# Tuning a nanobody against a RelE/ParE family toxin

The target, a bacterial type II toxin-antitoxin system RelE/ParE family toxin: MTISAKESVRKDLEDLFDKSEDRLRVWSAVVKAIEAGKYEHLKGNLRMFYRVRVGNYRAVFTRITGGVLVTRIADRKDVYKE

The starting nanobody: QVQLQESGGGLVQPGGSLRLSCAASGTTFGLLAMGWYRQAPGKERELVASIMVGFSPDYAESVEGRFTISRDNVKNTLYLQMNSLKPEDTAMYYCRDFASGSWGQGTQVTVSS

The two are predicted to dock like this:
């Protein structure tokens, strides 16, 4: 399984964390959760997406040929404001 | 928990090449987010190159086009290929695993005629 991310997710991490170390730590936890199958299938208008929980943060991904594409990461309070 | 061991440093002439290795061991699985730092005498340690699963590698402007970061997930080893070396690349080079925050002990690179 290949894990890919939109470049906008790099900006999401920069918006969440001032320090590169924190960005990389949280991103690593997201990748580990996806590889372990620790995610939930979303419903309704978001039925093409899955959600990963890492502490107070949520990452959203969709399935693509041969893997997954992570499309967003946000604080749990902000993930529902779309 | 993650133990990191750098190797491959040495003395090289300007224009030469070196390949640094960082072997990871311990309780952590594969190398998901890692970087290479360097510290020259009298200067702050600086990030030279980093790699994260899912994204393109990232490089400091001073090494762009000359250095290439890569990893071997089977060997749990991070590499830094350094080409077209210059005297200003002389430094102690360190690898870091960002998930654990662990550092290696460093390997010296000296570029001198």

The site is mostly helical, taking in the toxin's Val9, Arg10, Leu13 and a stretch from Ser20 to Glu35, along with strand residues Ile3 to Ala5 and loop residue Lys6. Numbering runs sequentially along each chain rather than by an antibody scheme.

Every structure and binding verdict here comes from computation, not experiment. Each round makes one swap in the template, the best design so far. We begin with the starting nanobody, which the model cannot place reliably on the toxin.

## Round 1: F55Y

Problem: What does adding a hydroxyl to Phe55 in CDR2 do?

Solution: The swap is predicted to impair binding. Neither version docks convincingly, so contacts cannot say why. Phe55 stays.

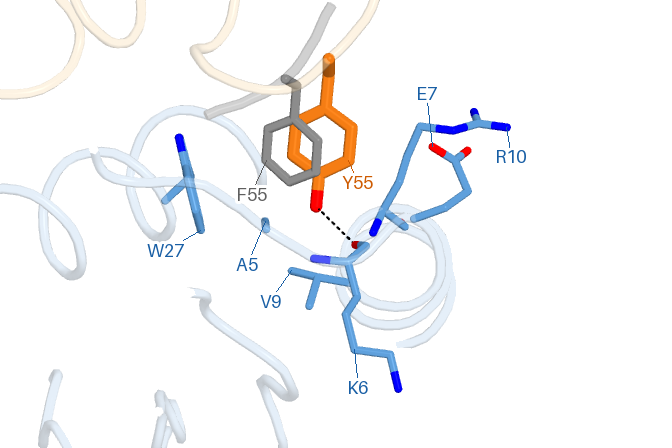
F55Y near toxin Ala5, Arg10 and Trp27, with the old side chain gray, the new one orange and target residues blue. Dashes in these pictures mark polar contacts in a single prediction; a bond that most other predictions lack is treated as absent in the text.

## Round 2: R96I

Problem: How does hydrophobic isoleucine compare with charged Arg96 in CDR3?

Solution: The variant is a poorer predicted binder. Its placement remains uncertain, leaving the result unexplained, and Arg96 is kept.

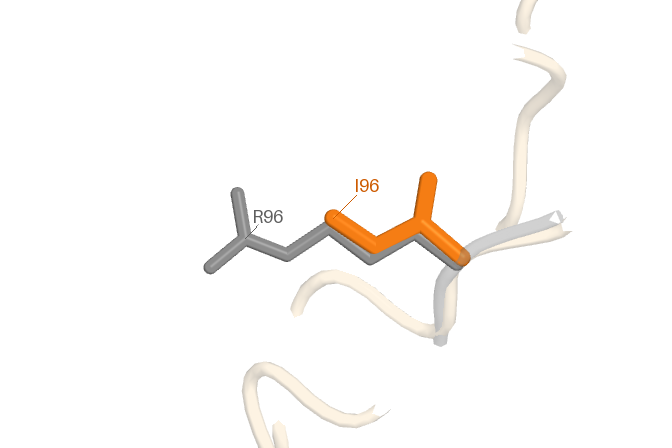
R96I, with the old binder overlaid on the new pose and no toxin residue close enough to draw.

## Round 3: G54R

Problem: What if CDR2's Gly54 gains a long, charged side chain?

Solution: Predicted binding is essentially unchanged. Arg54 rests against the toxin's Ser4, where the template had no dependable pose, but that brings no clear advantage. Gly54 remains.

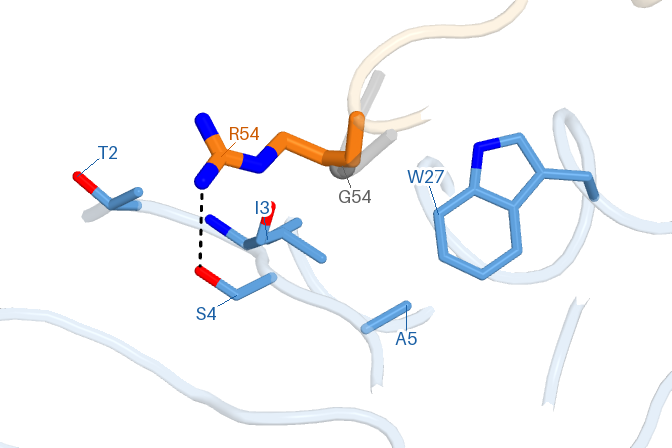
G54R beside toxin Ile3, Ser4 and Ala5.

## Round 4: F29S

Problem: What happens when CDR1's Phe29 shrinks to a polar serine?

Solution: F29S is predicted to improve binding greatly, and it joins the template. The nanobody now has a well-defined pose. Ser29 only grazes the toxin's Lys32 and Glu35, so the gain may come from removing a bulky, greasy ring that sat poorly beside those charged residues.

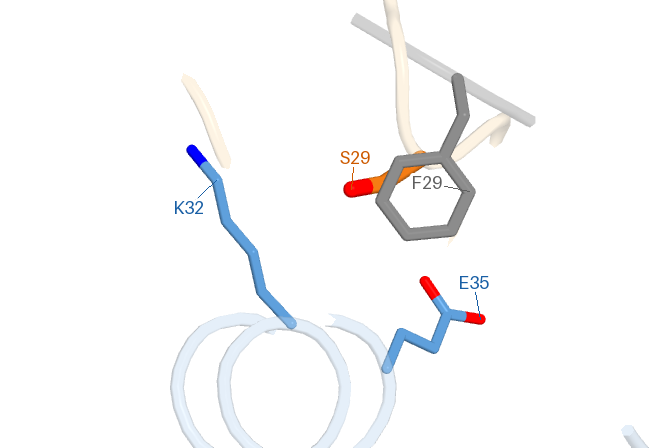
F29S near toxin Lys32 and Glu35, with the old binder overlaid on the new pose.

## Round 5: F55W

Problem: How does a larger ring fare at position 55?

Solution: The predicted effect is strongly negative. Phe55 nestles among the toxin's Ala5, Val9, Arg10, Leu13 and Trp27, whereas the tryptophan variant has no reliable pose. This largely hydrophobic pocket may be too tight for a double ring. Phe55 stays.

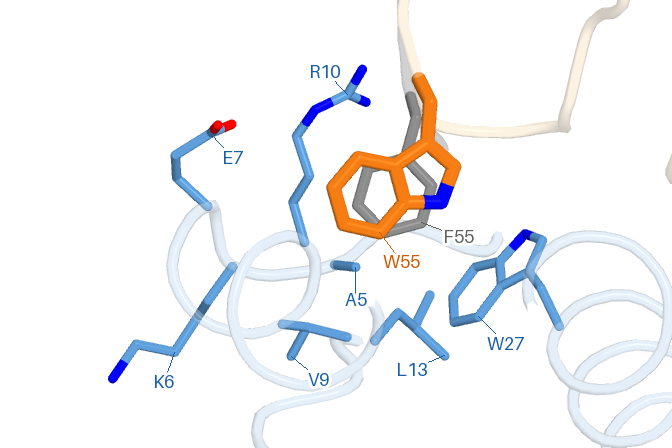
F55W among toxin Ala5, Val9, Arg10, Leu13 and Trp27.

## Round 6: F55V

Problem: And a small, branched valine at 55?

Solution: This design is far less likely to bind, by the model. Val55 still meets the toxin's Arg10 and Trp27 but misses Ala5, Val9 and Leu13, and the binder's Ser56 loses its hydrogen bond to Arg10. New contacts, from binder Met52 to toxin Leu13 and binder Asp58 to toxin Ser20, do not compensate. Phenylalanine seems to match the pocket's size and character, and is retained.

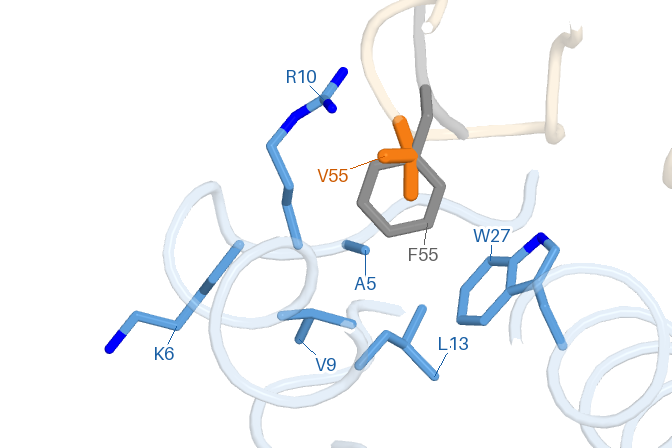
F55V with toxin Val9, Arg10, Leu13 and Trp27.

## Round 7: F98Y

Problem: What does a hydroxyl on CDR3's Phe98 change?

Solution: It makes a poorer predicted binder. Both rings lie against the toxin's Glu21 and Leu24, so the cost may be indirect: binder Leu32 leaves toxin Ser28, and binder Ser56 loses its bond to toxin Arg10. The template is unchanged.

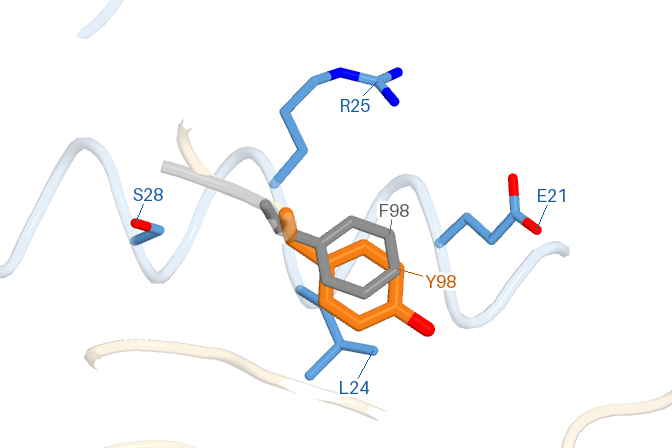
F98Y beside toxin Glu21, Leu24 and Ser28.

## Round 8: M52V

Problem: How does valine compare with the flexible Met52 in CDR2?

Solution: The swap is predicted to impair binding severely. Valine still touches the toxin's Leu24 and Trp27, but binder Phe55, Ser56 and Phe98 lose contacts with toxin Leu13, Arg10 and Glu21, respectively. Methionine's reach may help seat the surrounding loops, and it stays.

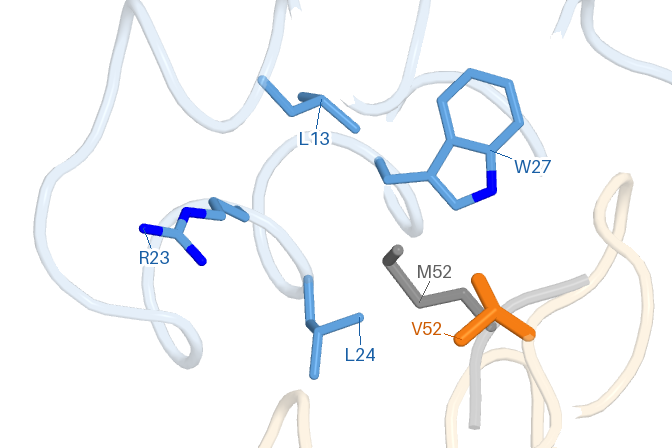
M52V near toxin Leu13, Leu24 and Trp27.

## Round 9: F98I

Problem: What if position 98 stays hydrophobic but loses its ring?

Solution: The predicted effect is sharply negative, so Phe98 remains. Isoleucine keeps the toxin's Leu24 but not Glu21. Binder Gly54 gains a backbone hydrogen bond with toxin Ala5, while binder Ser50, Phe55 and Ser56 all lose contacts, suggesting a shift across the interface.

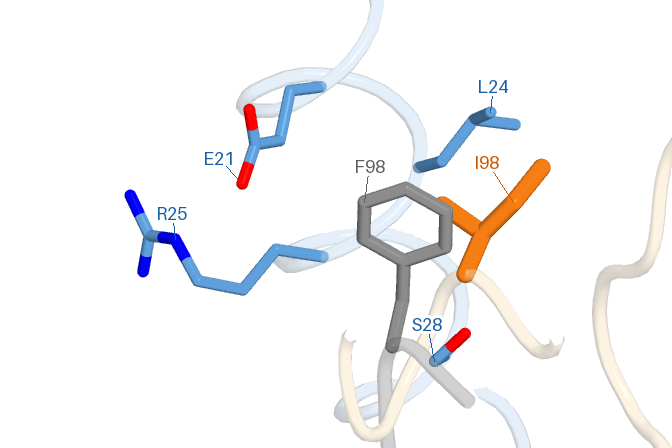
F98I alongside toxin Glu21, Leu24 and Arg25.

## Round 10: F98W

Problem: What about tryptophan at 98?

Solution: The result is a much poorer predicted binder. Trp98 also holds the toxin's Leu24 without Glu21, and the binder's Phe55 and Ser56 again lose their links to toxin Leu13 and Arg10. Changes here seem to travel to CDR2. Phe98 is kept.

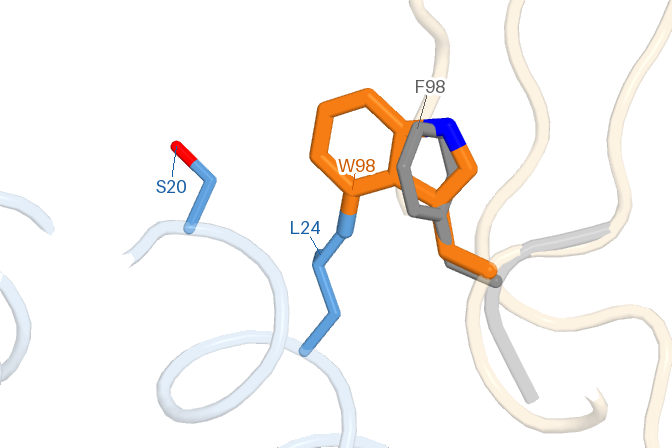
F98W near toxin Ser20 and Leu24, with the old binder overlaid on the new pose.

## Round 11: I51V

Problem: Does trimming one carbon from CDR2's Ile51 matter?

Solution: By the model, the variant is more likely to bind, and it becomes the template. Either side chain merely brushes the toxin's Leu24, and binder Leu32 loses its contact with toxin Ser28, so the contacts do not explain the gain.

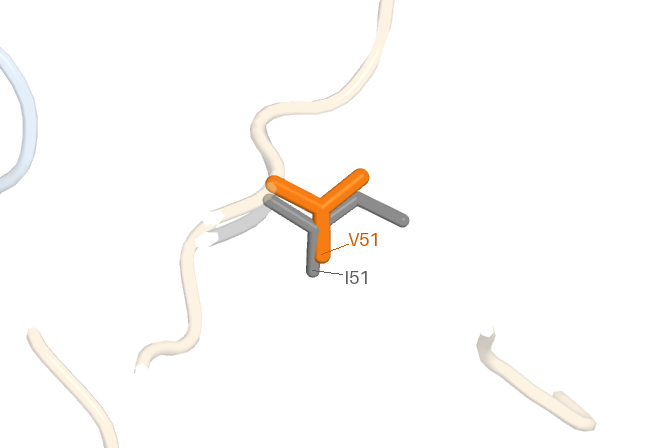
I51V, with no toxin residue close enough to draw.

## Round 12: A33V

Problem: What do two extra methyl groups on CDR1's Ala33 do?

Solution: They are predicted to improve binding. Alanine reaches only the toxin's Leu24, while valine adds Trp27 and Ser28, probably filling spare room against the helix. Binder Leu32 gives up toxin Lys32, but the backbone of binder Ala99 gains hydrogen bonds to Ser28 and Lys32. Val33 is carried forward.

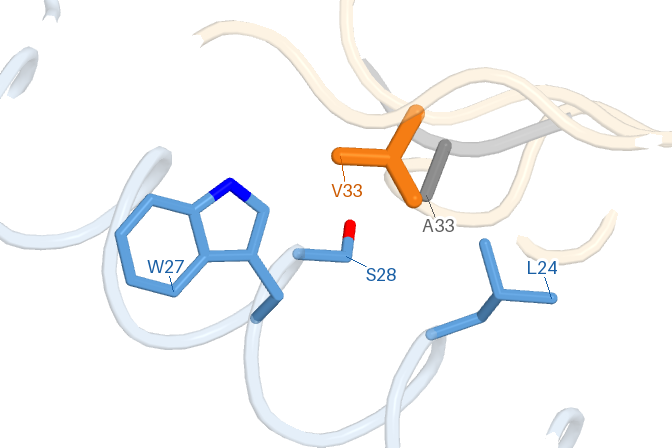
A33V against toxin Leu24, Trp27 and Ser28.

## Round 13: V33T

Problem: How does threonine, similar in shape but polar, do at 33?

Solution: The design is much less likely to bind, by the model. Thr33 keeps the toxin's Leu24 and Ser28 but loses Trp27. Alanine lacked that contact too, so burying a hydroxyl against a greasy surface probably adds to the cost. Val33 stays.

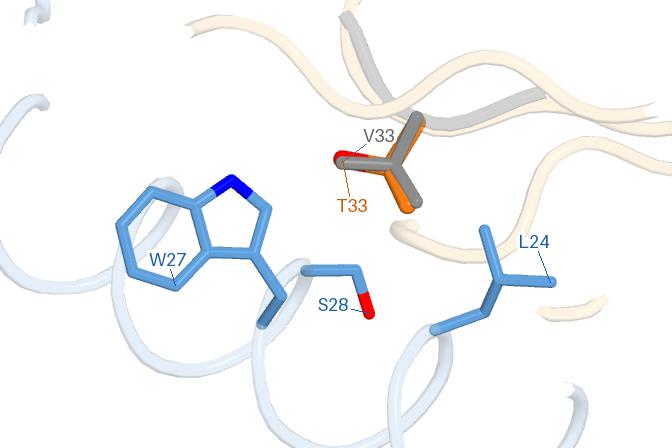
V33T facing toxin Leu24, Trp27 and Ser28.

## Round 14: P57V

Problem: What follows from replacing CDR2's rigid Pro57 with valine?

Solution: The predicted effect is roughly neutral. Proline only skims the toxin's Arg10, and valine makes no lasting contact. Framework Tyr37 also loses its packing and hydrogen bond with toxin Glu21, at little apparent cost. Pro57 is retained.

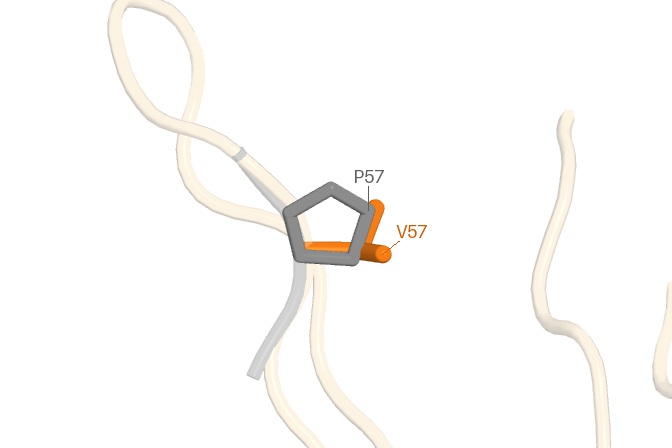
P57V, with no toxin residue near enough to show.

## Round 15: F98V

Problem: How does valine fare at 98 in the current template?

Solution: It is about an equal predicted binder, and Phe98 stays. In this template the ring touches only the toxin's Leu24, and valine adds Ser28. Binder Leu32 gains toxin Glu35, while binder Ala99 loses its bond to toxin Lys32. A ring is thus not essential here, although isoleucine's different result came on an earlier template and is not directly comparable.

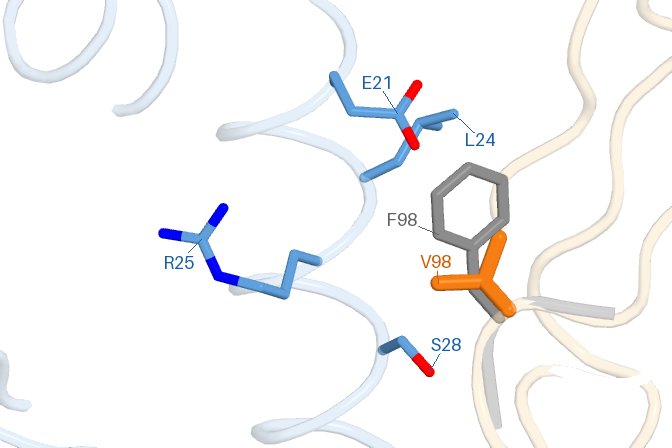
F98V beside toxin Leu24, Arg25 and Ser28.

## Round 16: S56W

Problem: What if CDR2's small Ser56 becomes tryptophan?

Solution: S56W is predicted to impair binding substantially. Serine hydrogen-bonds to the toxin's Arg10 through both backbone and side chain, whereas tryptophan makes no consistent target contact. A small polar residue seems suited to meeting that arginine, and Ser56 remains.

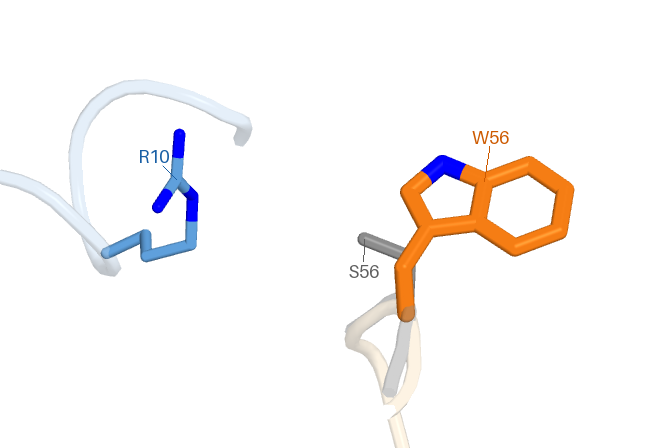
S56W next to toxin Arg10.

## What this target wants

The best design, F29S/A33V/I51V, is a far better predicted binder than the start, with a confidently modelled interface: QVQLQESGGGLVQPGGSLRLSCAASGTTSGLLVMGWYRQAPGKERELVASVMVGFSPDYAESVEGRFTISRDNVKNTLYLQMNSLKPEDTAMYYCRDFASGSWGQGTQVTVSS

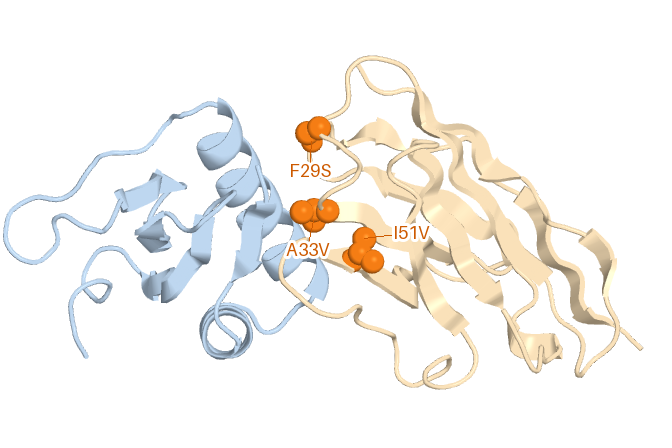
The final complex, with the toxin pale blue, the nanobody pale orange and the changed side chains as orange spheres.

The predictions favor hydrophobic cover over the toxin's Leu24 and Trp27. The binder's Val33 and Met52 touch both, with Leu47, Ser50 and Phe98 also meeting Leu24. Binder Phe55 fills the pocket running from toxin Ala5 to Trp27, while binder Leu32 and Val53 cover toxin Val31.

Hydrogen bonds complete the modelled interface: binder Ser56 to toxin Arg10, Tyr37 to Glu21, the Val53 backbone to Trp27, and the Ala99 backbone to Ser28 and Lys32. Binder Arg96 sits near the like-charged toxin Arg25, but its replacement was tried only before a reliable pose emerged.

In the binder, the predictions favor serine over phenylalanine at 29, valine at 33 and 51, methionine at 52, phenylalanine at 55, serine at 56, and phenylalanine or valine at 98. They argue against a hydroxyl at 33, shortening Met52, resizing Phe55, bulk at 56, and tyrosine, tryptophan or isoleucine at 98.